# Side-chain chemistry at a minibinder interface with feruloyl esterase B

The site considered here on Corynebacterium feruloyl esterase B posed a problem of mixed chemistry. Hydrophobic side chains lay among arginines, acidic residues and loops with exposed backbone, so a binder had to cover nonpolar surface without leaving the neighbouring polar groups buried and unpaired. Variants of a 70-residue minibinder were compared at this site. All structures and binding outcomes were computed predictions, not measurements.

Target sequence: MTLERRSLELQDRTRTYLVYRPNDDVERQRDLLLFFHGSLQSANVIRRFTNGTFDDLATRHGMLAVYPTGVEQHFNDARATLPVAARELGIDDVAFTRAILDELRAEQEVGRVFLCGFSNGGQMVIRLLFDAPGLADAACVFASTLGAGANHAPTNPDSAYQPTPVMFVHGTGDRLAPYTGGTAGIDPKRTRGAVTGAQENAARFAELNHAAGPERTHLFPDTVVDRWEPADATGAPVELVSVEGMGHVIPSGNELDPRLGKNTDSFIAAELVEEFFGL

Starting binder sequence: MSDETRDDVADQLSDAFFQGRTFIFDTPDDEDPDAVAALAREFARRLPGEYGDPPNFRLFLDGRRVTIIF

Folding the sequences together gives this model.
């Protein structure tokens, strides 16, 4: 296994990302999984926060796991209200994502591109779905939902969105990104505006994806999956994985700080992602 | 203070906080431990505590070692 720290120049700034590369000595087309960290995290922090389980996923499938680092520990996401340095400095994280892909495509044949993100990084994945339509083959968003009303402010109009398979994973006990929507953020004195609830959010993406539903299954005692299915190949599925009582975490088989709320032992998030991406 | 040391402090403090662990940082020989402690305190105050306030924490400086207990 090789973990590479990469840098590139963008907007007169050095930007960094990590690349986890399997040691298989085979020249091949590689799928990419980009994982965007949450507020006040980094590429290294999200890898440890998820207990290396996305590195393990990449190893199992001969993929690259790619971990961008945000400016001042944030990405400039799609919300209109975002009182962080990345917004104040006009950081173009869409261009950064494209520059990462350009660099990796110059080095090897790239197959499918998958996006994952947590919290602010989940909001960055949402931004990429609108402002880089067609970039991703599928996405998974943890603990994030569309900005409500005017707080949904990507650069592109919604009519530019292209149907993309997307899974949302959200705990009903999340106090930082409320499952039922409303004011979101880590600091009530510096709010990030209102967001939609998890069910409203998934239904909106189902509308954008031309997918009907949901059909509900109880995957585990604490876990419900709502799935919307497209009628034909012009649409894409949406899933909402709701975890009863879970906080602002990603289930990964490790213990996290209890201030984030409850975790769950019912599943490893990377394994649900693996299934949803068809890996 | 070098950009590398600043990034290491931010990175390791964030990791310790999210993992529910004690932050322990041994200041490199070419850096000032008092400056590292001040930076760590500044970063700790920005982390997401309860009710929007910073987390409660205690900072200790013992020689070159900065410790933060949340």

The starting binder relied mainly on its first helix. Its D11 hydrogen-bonded to target S42 and N44, while its D11 and D15 formed salt bridges with target R48. Binder S14 and Q19 hydrogen-bonded to the target backbone at L40 and R48, respectively. Binder F17 lay against target R259, and binder F18 against target Q41, F49 and L260. From the second helix, binder P48 met target L40 and I186. Each mutant was made from the running best, initially this design, and compared with it.

## D15→H + G20→Q

The D15→H + G20→Q mutant was predicted to bind less strongly than the running best. In the first helix, histidine stayed against target R48 but lost the aspartate's salt bridge. In the following loop, glutamine rested on target P258, whereas glycine had only grazed target D257. The lost charge pair was a plausible cause, although neither edit was tested alone.

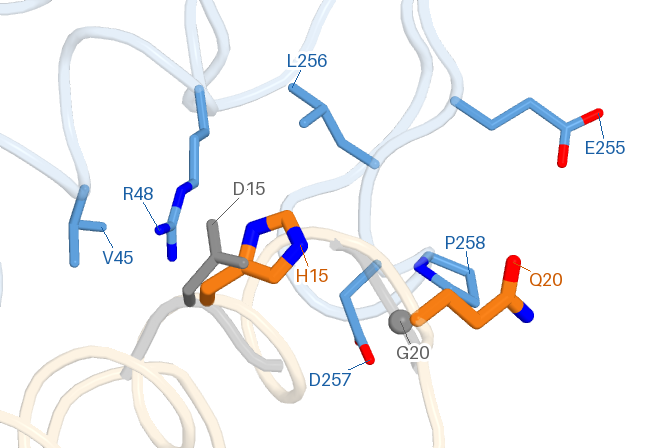
D15→H + G20→Q near target R48, D257 and P258, with old side chains in gray, new ones in orange and target residues in blue. In every panel, a dashed line is a polar contact in that particular model; the text goes by what most predictions agree on, which may be fewer bonds.

## S14→Q

Following S14→Q, predicted binding was far weaker. This first-helix position exchanged its hydrogen bond to the backbone of target L40 for packing against target V45. New contacts elsewhere, including a salt bridge from binder D7 to target R5, did not compensate. Glutamine was probably too long to place its polar group where the serine hydroxyl had sat.

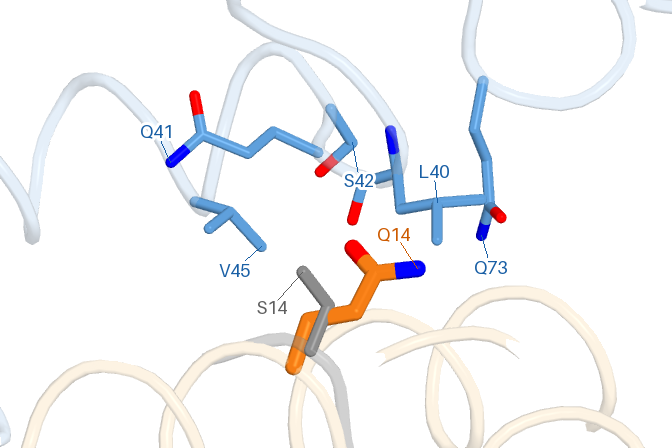
S14→Q with target L40, Q41, S42 and V45.

## G20→Y

The loop edit G20→Y left predicted binding about the same and was not kept. Glycine's marginal contact with target D257 gave way to an equally marginal one with target R48. Binder D11 and S14 gained packing against target V45, and binder F17 a backbone hydrogen bond to target R259, while binder Q19 lost its hydrogen bond. These changes may have offset one another.

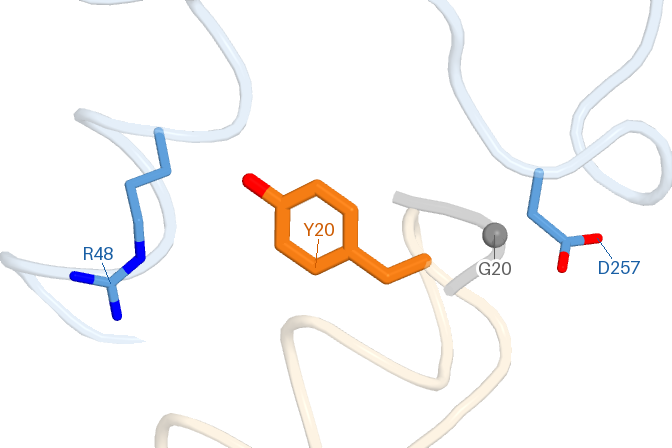
G20→Y beside target R48 and D257.

## L13→V

The L13→V mutant was predicted to bind more strongly than the running best, and the edit was carried forward. Neither leucine nor valine at this first-helix position held a steady target contact, so the contacts did not explain the gain. An indirect effect on the seating of the helix was possible.

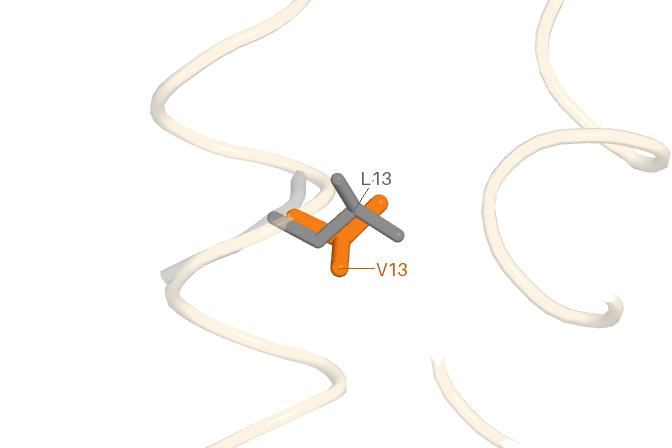
L13→V, with no target residue close enough to be drawn.

## R6→N

After R6→N, the binder was expected to bind about as strongly as before, and arginine was retained. Neither side chain, early in the first helix, engaged the target consistently, which suggested that the positive charge contributed little there.

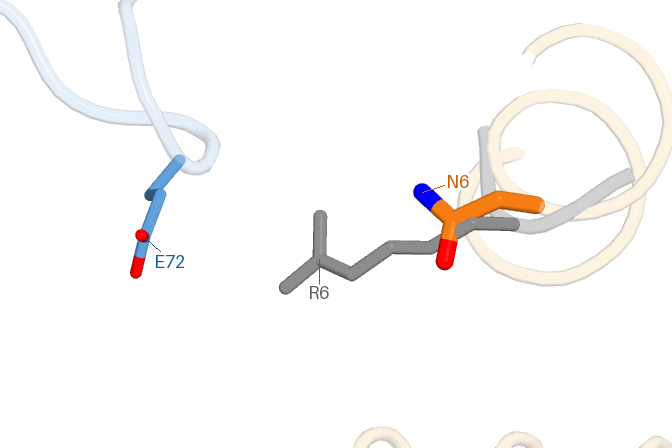
R6→N with target E72.

## D53→G

The edit D53→G helped predicted binding and joined L13→V in the running best. The loop aspartate had made no stable target contact, and glycine only brushed target R259. The gains appeared in the second helix, where binder E50 now lay against target L40 and formed a salt bridge with target R192, and binder Y51 hydrogen-bonded to the backbone of target S39. Glycine permits backbone angles unfavourable to other residues, and may have let this helix settle against the target.

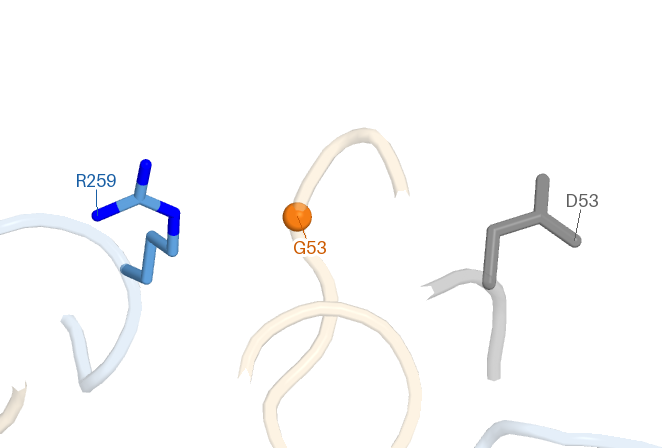
D53→G near target R259, with the old binder laid onto the new pose.

## F18→V + Q19→R

In the predictions, the F18→V + Q19→R mutant bound far less strongly than the running best. At the end of the first helix, valine preserved the backbone hydrogen bond to target D257 and the contact with target F49, but no longer reached target Q41 or L260. Arginine lost glutamine's bond to the backbone of target R48 and made only glancing contacts. Both a smaller hydrophobic surface and a positive charge near the target arginine could have contributed.

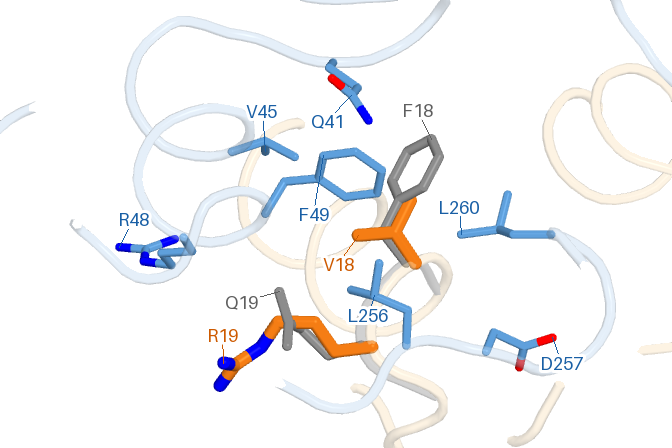
F18→V + Q19→R among target Q41, R48, F49, D257 and L260.

## Q19→I

Following Q19→I, computed binding weakened. Isoleucine has no polar side-chain group to bond to the backbone of target R48, and it merely skimmed target R48, F49 and N254 through D257. The same bond had vanished with G20→Y at no net cost, so a poor fit of the branched, nonpolar group on this largely polar edge may also have mattered.

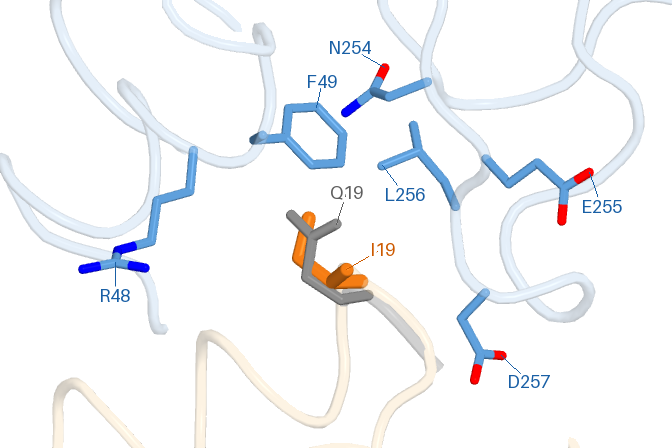
Q19→I with target R48, F49 and N254 through D257.

## S14→Y + Y51→D

The pair S14→Y + Y51→D hurt predicted binding severely. Tyrosine at binder position 14 lay against target L40 and Q73, replacing serine's hydrogen bond to the L40 backbone and its contact with target V45. In the second helix, binder Y51 had bonded to the backbone of target S39 and packed against target L176, H248 and L260, whereas aspartate held no steady contact. Each helix thus lost a hydrogen bond to the target backbone, and the cost could not be apportioned between the edits.

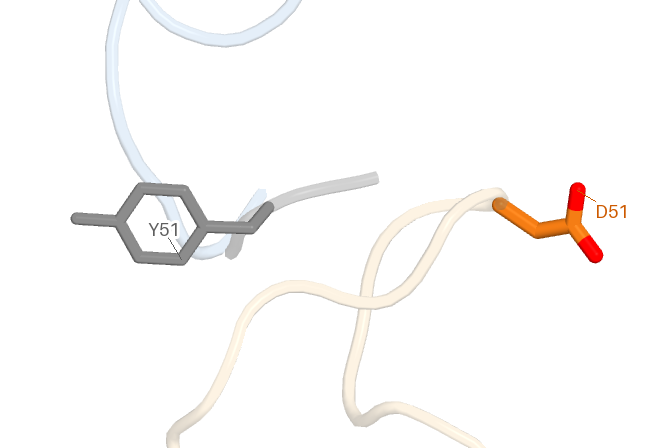
Y51→D, with the old binder laid onto the new pose and no target residue near enough to be drawn.

## R46→E

The R46→E mutant was predicted to bind far less strongly than the running best. Both side chains rested on target L40 from the second helix, but binder E50 lost its contacts with target L40 and R192, and binder Y51 its bond to target S39. Reversing the charge near binder E50 and target E72 may have introduced repulsion that disturbed the helix's placement.

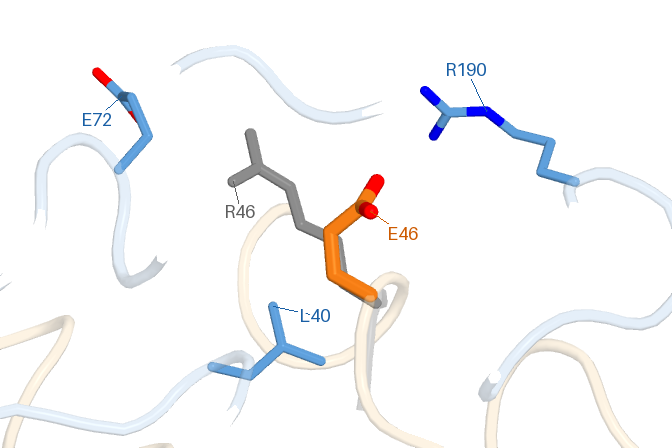
R46→E with target L40, E72 and R190.

## F70→Y

With F70→Y, modelled binding remained about as strong as before, and the edit was set aside. Either ring at the binder's C-terminus made only slight contact with target R259. New contacts from binder F18 to target V45 and binder R46 to target Q73 brought no evident benefit.

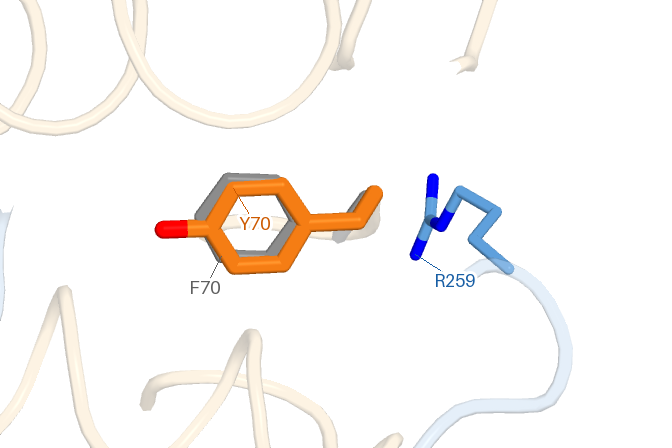
F70→Y beside target R259.

## Y51→R

The edit Y51→R impaired predicted binding. Arginine kept neither tyrosine's bond to the backbone of target S39 nor its packing against target L176, H248 and L260. The adjacent binder E50 also lost its hold on target L40 and R192. This single edit supported the inference that the position suited an aromatic ring with a hydroxyl, a combination that neither arginine nor the earlier aspartate supplied.

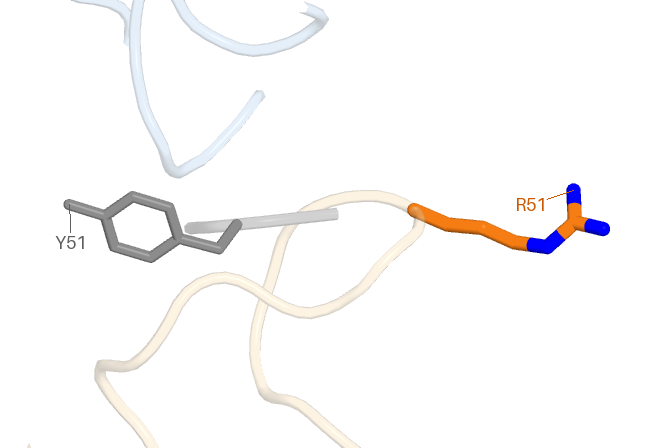
Y51→R, with the old binder laid onto the new pose and no target residue within drawing range.

## F17→Q + F18→I

The F17→Q + F18→I mutant was expected to bind far less strongly than the running best. The two first-helix phenylalanines had together covered target Q41, F49, R259 and L260. The mutant could not be placed reliably on the target, so its contacts remained unknown. Loss of aromatic packing was a reasonable explanation, although neither ring was ever replaced alone.

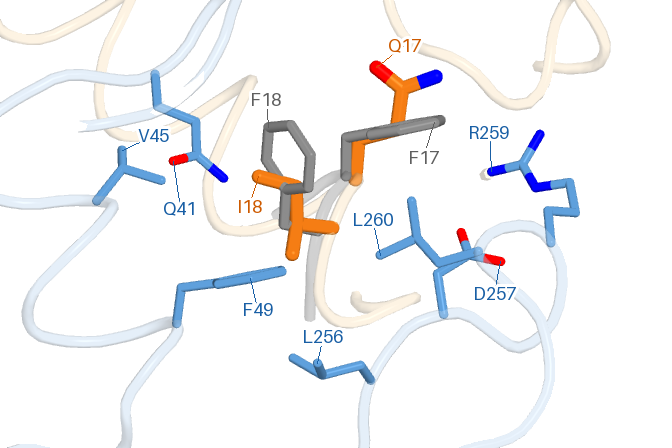
F17→Q + F18→I with target Q41, F49, R259 and L260.

## T5→V + A10→H

Following T5→V + A10→H, predicted binding was essentially unchanged, and neither first-helix edit was kept. Binder position 5 still lacked a steady contact, and histidine, like alanine, only grazed target Q73. Both positions appeared peripheral, and added packing by binder D11 and F43 made no clear difference.

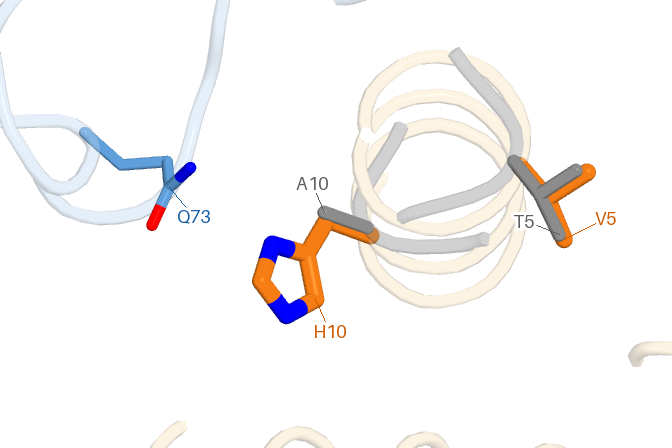
T5→V + A10→H with target Q73.

## P48→Y + G52→A

The pair P48→Y + G52→A improved predicted binding, and both second-helix edits were carried forward. In the preceding running best, binder P48 no longer had a steady contact, and binder G52 only brushed target R175 and I186. Both new side chains packed against target R259, and the tyrosine also hydrogen-bonded to it. Binder E50 and Y51 gained packing against target S39, and binder F18 against target V45.

Arginine offers an aliphatic stem as well as a polar head, which may have suited this pair. Alanine also favours a helix more than glycine does, but the separate contributions were not resolved.

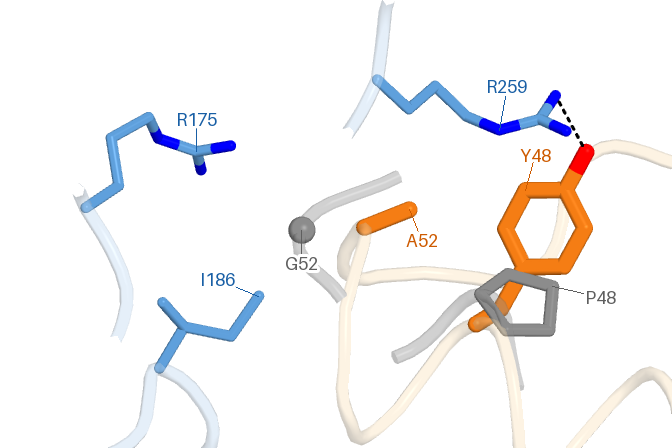
P48→Y + G52→A with target R175, I186 and R259.

## A10→V

The A10→V mutant was computed to bind about as strongly as the running best, so alanine stayed. Valine remained at the fringe of target Q73, and binder F43 gained contacts with target L40 and Q73, as it had in the mutant carrying H10. This first-helix position seemed tolerant of varied side chains.

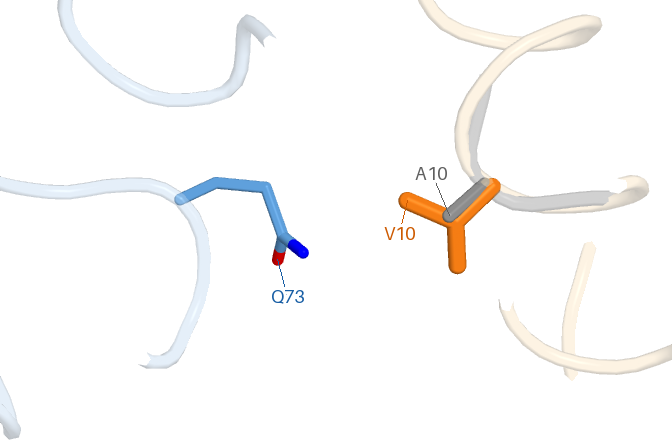
A10→V beside target Q73.

## G49→R

After G49→R, predicted binding stayed about the same, and the edit was not adopted. Despite its length, arginine at this second-helix position only skimmed target I186 and D187, as glycine had, and formed no salt bridge with the aspartate.

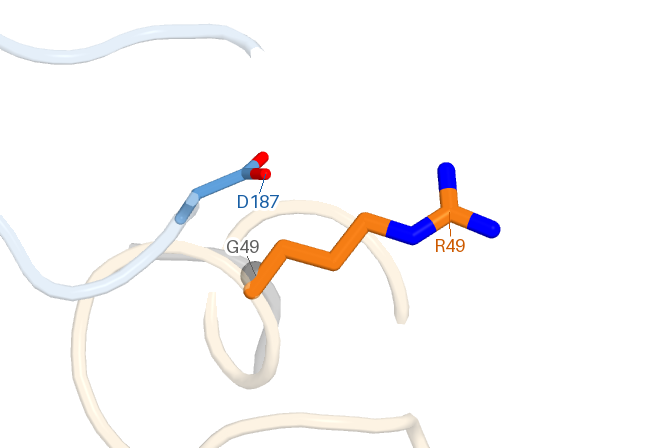
G49→R near target D187.

## The resulting design and the preferences of the site

The best design overall carried L13→V + P48→Y + G52→A + D53→G. It was predicted to bind far more strongly than the starting binder, and its interface was modelled with confidence.

Final binder sequence: MSDETRDDVADQVSDAFFQGRTFIFDTPDDEDPDAVAALAREFARRLYGEYAGPPNFRLFLDGRRVTIIF

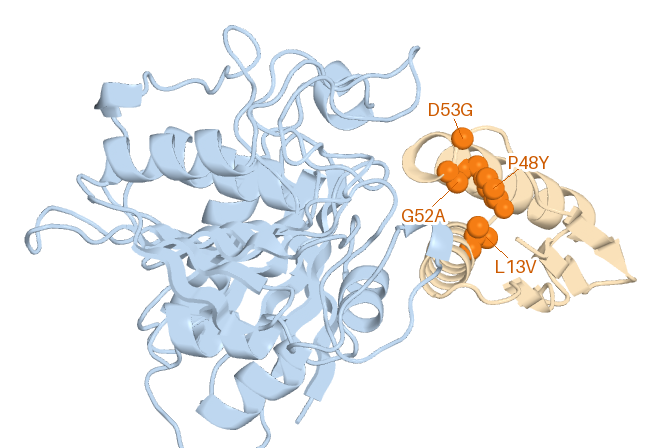
The whole final complex, with the target in pale blue, the binder in pale orange and side chains that differ from the start as orange spheres.

The predictions favoured an interface shared between two helices. On the first, they favoured a small hydroxyl at binder position 14 for the backbone of target L40, a polar amide at 19 for the backbone of target R48, and probably a large aromatic at 18 to span target Q41, V45, F49 and L260. Binder D11 supplied hydrogen bonds to target S42 and N44, and binder D15 lay against target R48, although neither retained its starting salt bridge.

On the second helix, they favoured tyrosine at binder position 51 for target S39, L176, H248 and L260, and the binder pair Y48 and A52 against target R259. Binder E50 paired with target R192, and binder L47 covered target L40. Valine at binder position 13 and glycine at 53 were preferred despite little or no direct contact.

The predictions argued against bulk at binder position 14, isoleucine at 19, an acid at 46 and a charged residue at 51. On the evidence of paired edits only, they also disfavoured giving up binder D15 or the rings at 17 and 18. Larger side chains at the binder's peripheral positions 10, 20 and 49 offered no predicted advantage.